The target is a Sel1 repeat protein from Stappiaceae, or possibly one domain of it: MIKALFKDEMGTHHNALTRLVTSLSCASVLTLLAFSSAHALDTNKSASAMAAVNQMANVTPQQALREGARAYYSGEKDKALSPLRYAAENGQAMAAWKLGRMYAQGDGVPEDDLQAFQYFSQVVREYSSDGPKARSAPFVASALVELGRYFLTGIGDSPVQQNTHKAREVFTYAASYFGDADAQYNLGIMYLNDKLPDYDRRLAARWLKLAAVKGHVGAQAKFGELLYFTEELTTARMTGLKWMTLARRQVVGGDNDAWIVSLHEKAFSLASEKERRKSAEWADAWLVKRGHVIASSN

The starting design is an 80-residue minibinder: MSYDLSDDELKKLREVLKDLRKRFDRGDSDDEIRKFWNENRDIIGKGMLFLMFPDPSSDEEKKEREKNKELLFKLALKVI

Predicted starting complex, target first:
């Protein structure tokens, strides 16, 4: 029951739909513990919090989580907040994670990056030690990636400053301990940024490959690009074309995926007909082996 | 409050980090390091979190913590 409440957001987090929802780091969790202690006593929200508590009299945290999910998916997202906050305060990792995502995206609430950062920090603080096999692990890994993305940019008018070193640490933790594909992708992207002191194409390729093998579509495209367009890797060009073709097969070319379409078009324009055919066959076989339906319509 | 380990966990973490340092310094293979890491994966994961979120400490403790953090995060790719 509980796993199904947000299944659509969690079960696909390493494809194109999920890569925007995951990123950023653990480094200020301790700093934000001070913020969470002040959070419970907002003056103008006290009456609303009391009303929400009265509404949930005799309700377990698990029942509050279900009510929050019900309200959210019925389109009454503002009514999801009080049940989700109660559940998050009472040991429900999924509730804290969901609130973090709602604030990060302005989904049912005005966008508030600091509030999102605080909820993701709570998920990491309270559930990381459960380990990578715990039921909480997907939410911890997702929260770590979101924190890492916030450290890449910082949050304006807040104590969360841009800190690329901390972003890398948090992505490495999520990528290694949790094996999270989105973390592996983001870490690989950081190693491809030649404006950073840790620039390293070889390390980038290793992290991107790990994510690509797990089915991360952006990583498949980026790993393929690296292999195809690196002159020192001429023997890897065919492998690069295969990975880019695989990524292209899995996107429809919307705003977030246009770069993959353009990348593949560039590579295909340089490839022979035989190379194009082999790449298409390989990509289709890869998808069939992993239980994907080969798209007959797209 | 910082992310805390129990006294038993801290003792175990110190032993594991010392052993990892020795293995790295003497040039153990990636497979040997990965095996040791996986045998101690739980405490290493807790250690990575603990080391990322330190309490204020002496300058000497900060240096040791930073060295151990650099070791674990350097090895992370080798053990995947």
């Amino acid at each position: 029951m509980i796993k199904a409440l947000f299944k659509d957001e969690m079960g696909t987090h390493h494809n194109a739909l999920t890569r925007l929802v995951t990123s950023l780091s653990c480094a200020s969790v301790l700093t934000l513990l001070a913020f969470s202690s002040a959070h419970a006593l907002d003056t103008n929200k006290s009456a609303s919090a009391m009303a929400a508590v009265n509404q949930m009299a005799n309700v377990t945290p698990q029942q509050a989580l279900r009510e929050g999910a019900r309200a959210y998916y019925s389109g009454e997202k503002d009514k999801a907040l009080s049940p989700l906050r109660y559940a998050a305060e009472n040991g429900q990792a999924m509730a804290a994670w969901k609130l973090g995502r709602m604030y990060a995206q302005g989904d049912g609430v005005p966008e508030d990056d600091l509030q999102a950062f605080q909820y993701f920090s709570q998920v990491v603080r309270e559930y990381s030690s459960d380990g990578p096999k715990a039921r909480s692990a997907p939410f911890v890994a997702s929260a770590l990636v979101e924190l890492g993305r916030y450290f890449l940019t910082g949050i304006g008018d807040s104590p969360v400053q841009q800190n690329t070193h901390k972003a890398r640490e948090v992505f490495t933790y999520a990528a290694s301990y949790f094996g999270d594909a989105d973390a592996q992708y983001n870490l690989g992207i950081m190693y491809l940024n030649d404006k950073l002191p840790d620039y390293d194409r070889r390390l980038a390729a290793r992290w991107l490959k790990l994510a690509a093998v797990k089915g991360h579509v952006g990583a498949q495209a980026k790993f393929g690009e690296l292999l195809y367009f690196t002159e020192e890797l001429t023997t890897a060009r065919m492998t690069g074309l295969k990975w880019m073709t695989l990524a292209r097969r899995q996107v429809v070319g919307g705003d977030n995926d246009a770069w993959i379409v353009s990348l593949h078009e560039k590579a295909f324009s340089l490839a022979s007909e035989k190379e194009r055919r082999k790449s298409a066959e390989w990509a289709d076989a890869w998808l069939v082996k992993r239980g994907h339906v080969i798209a007959s319509s797209n | 409050m910082s992310y805390d380990l129990s006294d038993d966990e801290l003792k175990k973490l110190r032993e594991v980090l010392k052993d990892l340092r020795k293995r790295f310094d003497r040039g153990d293979s990636d497979d040997e390091i990965r095996k040791f890491w996986n045998e101690n994966r739980d405490i290493i994961g807790k250690g990575m979190l603990f080391l990322m979120f330190p309490d204020p400490s002496s300058d000497e403790e900060k240096k040791e913590r930073e060295k151990n953090k650099e070791l674990l995060f350097k090895l992370a790719l080798k053990v995947i």

The site is largely helical. The binder's second helix lies over target Tyr173 and reaches Ser128, Lys166 and Ser176. Its third helix runs from target Glu169 to Arg206 and Trp207, and its last residue meets Ser176, Trp207 and Leu210.

All structures and effects described here are computed predictions, judged at the interface, and none is measured. Each design makes one change to the template, the best design so far, and is compared with it.

## Leucine at 41

Leucine in place of Arg41, in the binder's second helix, is predicted to be strongly beneficial. The arginine hydrogen-bonds to the backbone of target Ser176, whereas leucine packs against Tyr177. Covering an aromatic ring with a nonpolar side chain is probably worth more here than the polar bond. Binder Glu66 also gains a hydrogen bond to target His165. This design becomes the template.

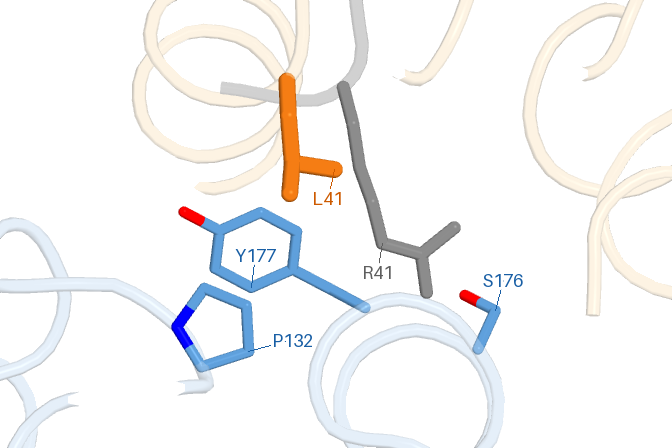
Leucine (orange) in place of binder Arg41 (gray), with target Pro132, Ser176 and Tyr177 (blue). Each close-up shows one of several predicted models, with close polar atoms joined by dashes; some don't hold up in repeat predictions, and the text doesn't count them.

## Alanine at 77

Alanine in place of Leu77, in the third helix, is predicted to be neutral. Leucine rests on target Arg206 and Trp207; alanine still touches Trp207 and forms a backbone hydrogen bond with Arg206. Binder Lys78 gains a similar bond, while Gly45, Lys46 and Glu66 lose contacts. Leucine's bulk appears dispensable, but the template stays unchanged.

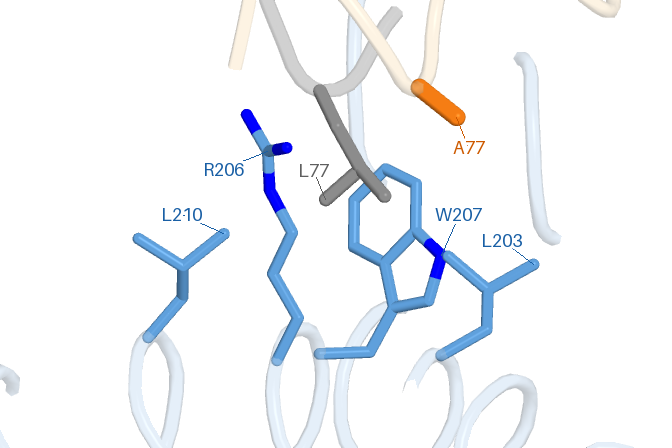
Alanine in place of binder Leu77, with target Leu203, Arg206, Trp207 and Leu210.

## Lysine at 49

With lysine in place of Leu49, in the second helix, the binder is much less likely to bind, by the model. Leucine packs against target Ser128 and Tyr173. Lysine keeps the tyrosine contact and hydrogen-bonds to Ser128 and Ser129, but these bonds may not repay the cost of drawing a charged group away from water.

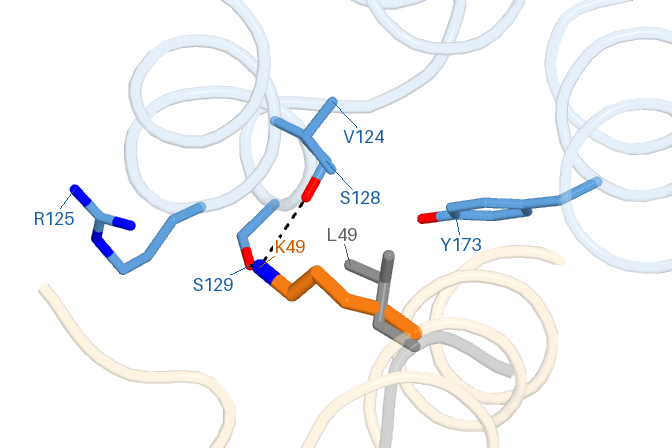
Lysine in place of binder Leu49, with target Val124, Arg125, Ser128, Ser129 and Tyr173.

## Serine at 45

Serine in place of Gly45, also in the second helix, is predicted to be strongly deleterious. The glycine makes a backbone hydrogen bond with target Tyr173, while the serine design cannot be placed reliably on the target. The helix may approach too closely here to admit even a small side chain.

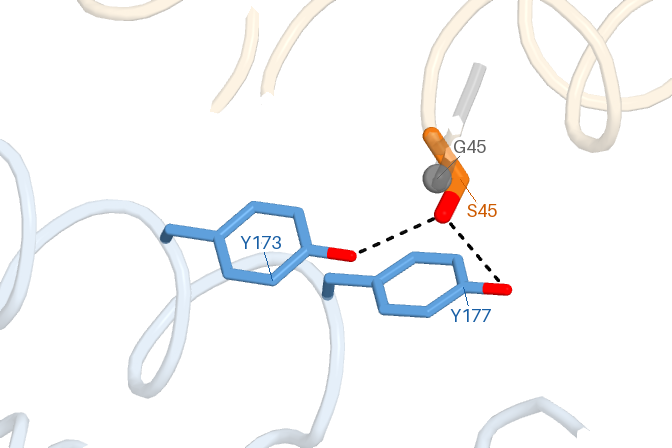
Serine in place of binder Gly45, with target Tyr173 and Tyr177.

## Serine at 53

The design with serine in place of Phe53 is far less likely to bind, by the model. This second-helix phenylalanine only grazes target Val170, and serine makes no consistent contact, so direct packing hardly explains the loss. Binder Tyr3, Leu49 and Glu66 also lose contacts, suggesting that the ring helps position the surrounding interface.

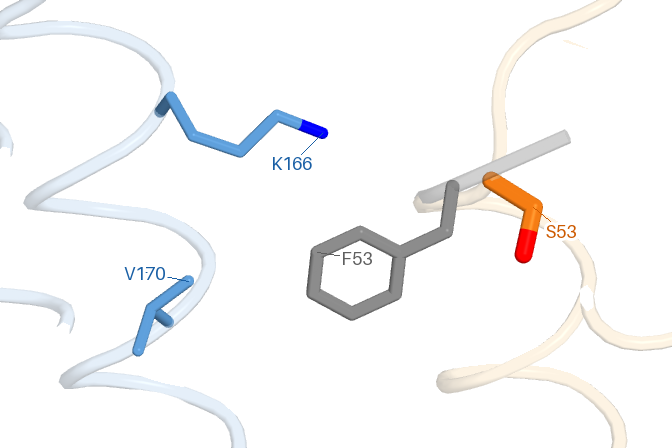
Serine in place of binder Phe53, with target Lys166 and Val170.

## Phenylalanine at 49

A strongly deleterious effect is predicted for phenylalanine in place of Leu49. The ring keeps target Tyr173 and trades Ser128 for Val124 and Arg125, while binder Tyr3 loses Arg125 and Glu66 loses His165. Although nonpolar, a broad, rigid ring may fit this space only by disturbing its neighbours.

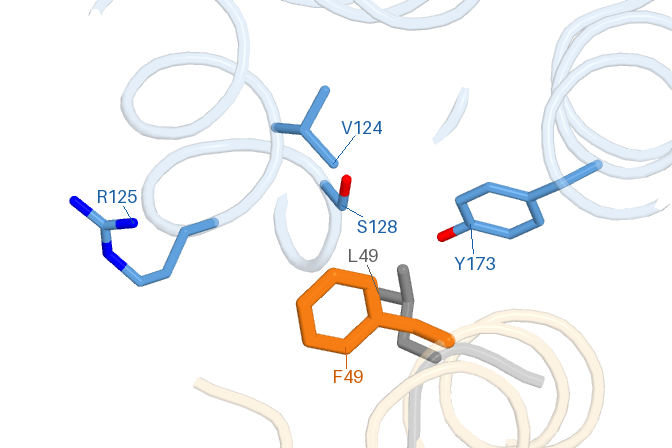
Phenylalanine in place of binder Leu49, with the old binder laid onto the new pose and target Val124, Arg125, Ser128 and Tyr173 drawn.

## Tyrosine at 76

Tyrosine in place of Ala76, in the third helix, makes binding much less likely, by the model. The alanine's methyl group sits against target Trp207. With tyrosine, no dependable arrangement of the complex emerges, plausibly because the ring needs more room than the site offers.

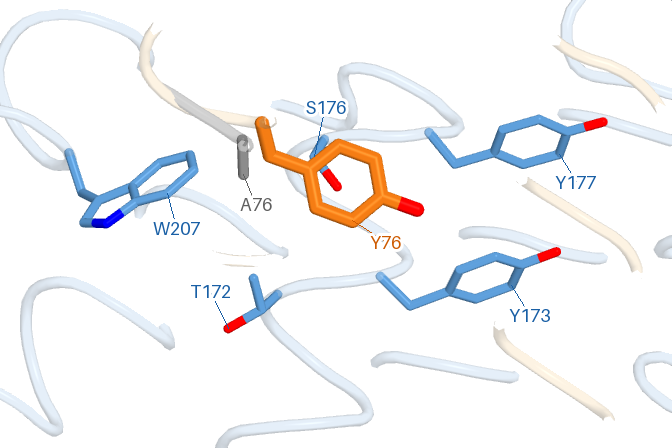
Tyrosine in place of binder Ala76, laid onto the earlier design's pose, with target Thr172, Tyr173, Ser176, Tyr177 and Trp207.

## Isoleucine at 52

Isoleucine in place of Met52, in the second helix, is predicted to be beneficial. Both residues make a backbone hydrogen bond to target Lys166 and pack against Glu169 and Tyr173, and binder Lys46 loses its contact with target Ser129, so the contacts do not explain the gain. A stiffer, branched side chain may give up less freedom on binding. The change joins Leu41 in the template.

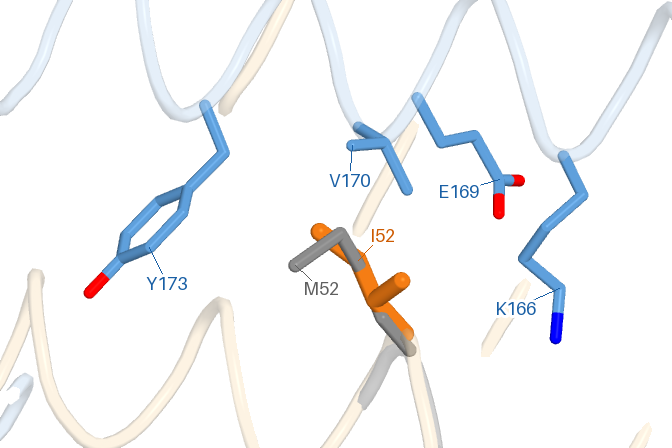
Isoleucine in place of binder Met52, with target Lys166, Glu169, Val170 and Tyr173.

## Arginine at 77

Arginine in place of Leu77 is predicted to be highly deleterious. It gives up leucine's packing on target Arg206 and Trp207 for a contact with Leu203 and a backbone hydrogen bond to Arg206, and binder Ile52 loses its bond to target Lys166. The new positive charge lies close to that of Arg206. Since small, uncharged alanine is tolerated, repulsion is a likely cause.

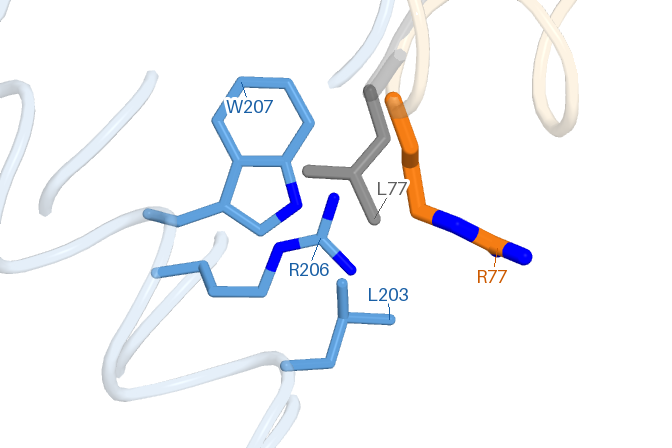
Arginine in place of binder Leu77, with target Leu203, Arg206 and Trp207.

## Phenylalanine at 45

By the model, phenylalanine in place of Gly45 leaves the binder far less likely to bind. Where glycine allows a backbone hydrogen bond with target Tyr173, phenylalanine yields no credible placement. A small polar group and a large nonpolar one fare alike, which points to lack of space.

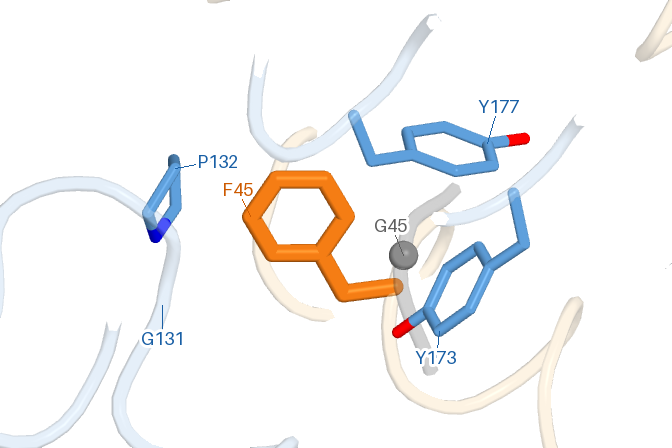
Phenylalanine in place of binder Gly45, with target Gly131, Pro132, Tyr173 and Tyr177.

## Phenylalanine at 76

The prediction for phenylalanine in place of Ala76 is strongly deleterious. In the current template the alanine just brushes target Ser176, whereas the ring presses against both Thr172 and Ser176. Added contact need not mean better fit. As tyrosine also fares badly, the likely problem is the bulk the two share.

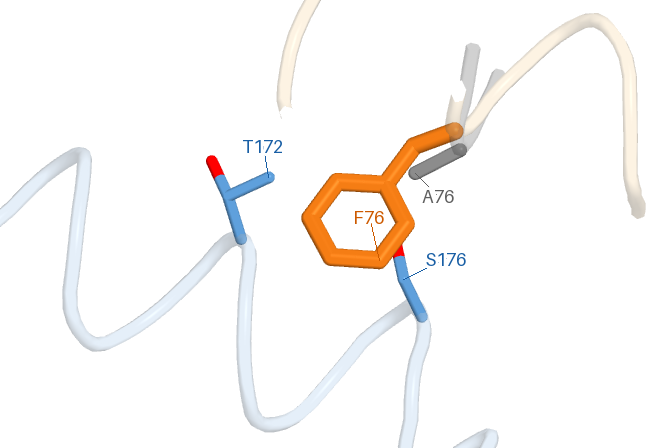
Phenylalanine in place of binder Ala76, with target Thr172 and Ser176.

## Methionine at 49

Methionine in place of Leu49 is predicted to be neutral. It keeps target Tyr173 and exchanges Ser128 for Arg125, while binder Lys46 regains target Ser129. The Ser128 contact therefore seems unnecessary, and a flexible nonpolar chain of about leucine's size serves as well. The template retains leucine.

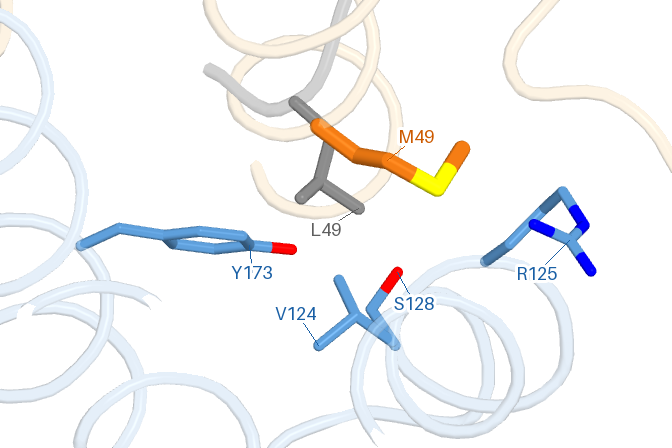
Methionine in place of binder Leu49, with target Val124, Arg125, Ser128 and Tyr173.

## Tryptophan at 49

With tryptophan in place of Leu49, the predicted effect is strongly deleterious. It too leaves target Ser128 and packs against Arg125 and Tyr173. These are methionine's partners, so contacts alone cannot account for the difference. Together with phenylalanine, it suggests that this space suits a slim, adaptable chain better than a rigid ring.

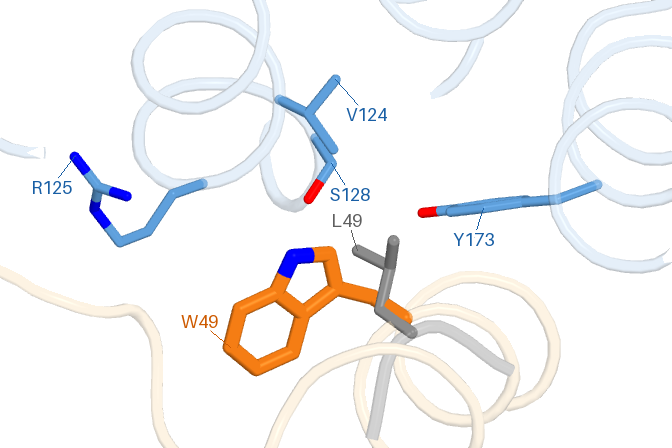
Tryptophan in place of binder Leu49, with target Val124, Arg125, Ser128 and Tyr173.

## Phenylalanine at 80

Phenylalanine in place of Ile80, the binder's last residue, is predicted to be deleterious. Isoleucine touches target Ser176, Trp207 and Leu210, and the ring keeps only the first two. Contacts also shift at distant binder residues, including Met1, Leu49 and Glu66, hinting that the larger end group nudges the whole binder.

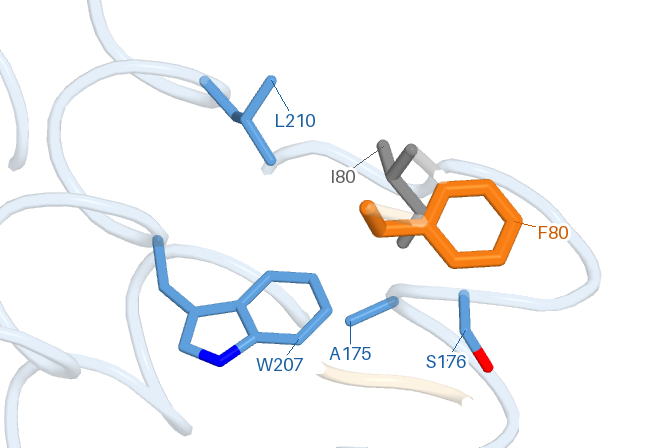
Phenylalanine in place of binder Ile80, with target Ala175, Ser176, Trp207 and Leu210.

## Valine at 41

The binder with valine in place of Leu41 is less likely to bind, by the model. Both residues pack against target Tyr177, so the partner is unchanged. Valine is shorter and may cover the ring less fully, and its branching next to the backbone is generally less comfortable in a helix.

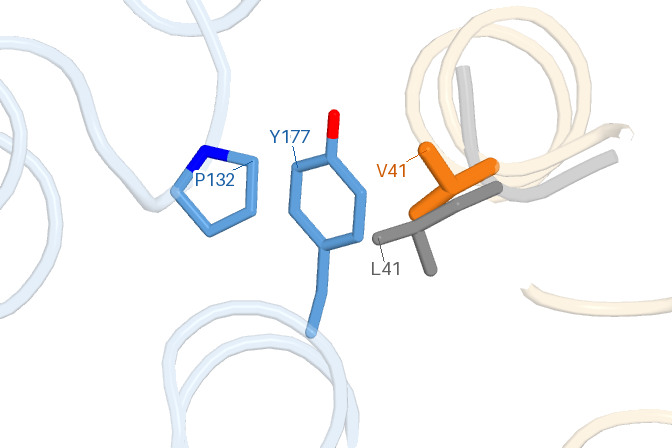
Valine in place of binder Leu41, with target Pro132 and Tyr177.

## Alanine at 80

Alanine in place of Ile80 is predicted to be beneficial. It keeps target Trp207 and lets go of Ser176 and Leu210. Elsewhere, binder Leu41 gains a backbone hydrogen bond to target Tyr177, Ile44 packs against that tyrosine, and Lys46 meets Ser129. A smaller end residue may let the second helix settle closer, consistent with the poorer result for phenylalanine. This change is carried forward.

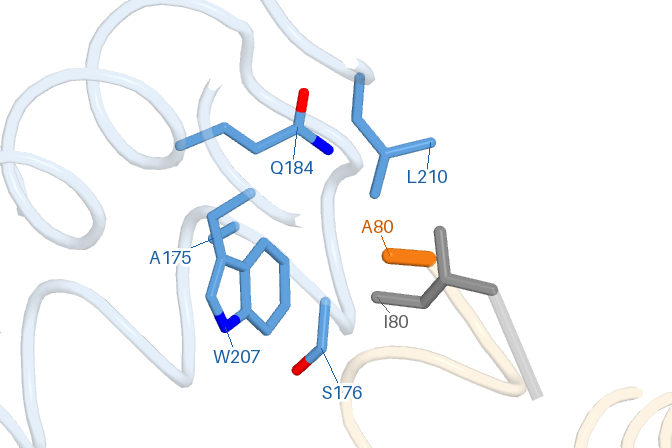
Alanine in place of binder Ile80, with target Ala175, Ser176, Gln184, Trp207 and Leu210.

## What the target wants

The best design overall carries Leu41, Ile52 and Ala80. By the model, it is far more likely to bind than the starting design, and its interface is predicted with confidence.

Its sequence is: MSYDLSDDELKKLREVLKDLRKRFDRGDSDDEIRKFWNENLDIIGKGMLFLIFPDPSSDEEKKEREKNKELLFKLALKVA

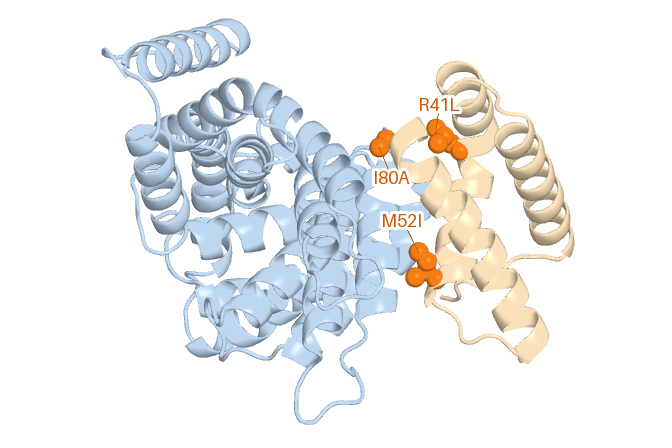
The final complex, with the target pale blue, the binder pale orange and the side chains that differ from the start as orange spheres.

The predictions favor nonpolar cover for the target's two tyrosines. Binder Trp37, Leu41 and Ile44 gather on Tyr177, while Met48, Leu49 and Ile52 surround Tyr173. Leucine is preferred to arginine or valine at binder position 41, leucine or methionine suits 49, and isoleucine is preferred to methionine at 52. Phe53, which in the final complex packs against target Val124, Leu147 and Val170, is worth keeping. Binder Lys69 and Phe73 supply a salt bridge and packing at target Glu169, though neither is varied here.

Elsewhere the predictions favor small residues: glycine at binder position 45, and alanine at 76 and 80 beside target Trp207, with either leucine or alanine at 77. They disfavor side chains at 45, aromatic rings at 49, 76 and 80, lysine at 49, and a positive charge at 77 next to target Arg206.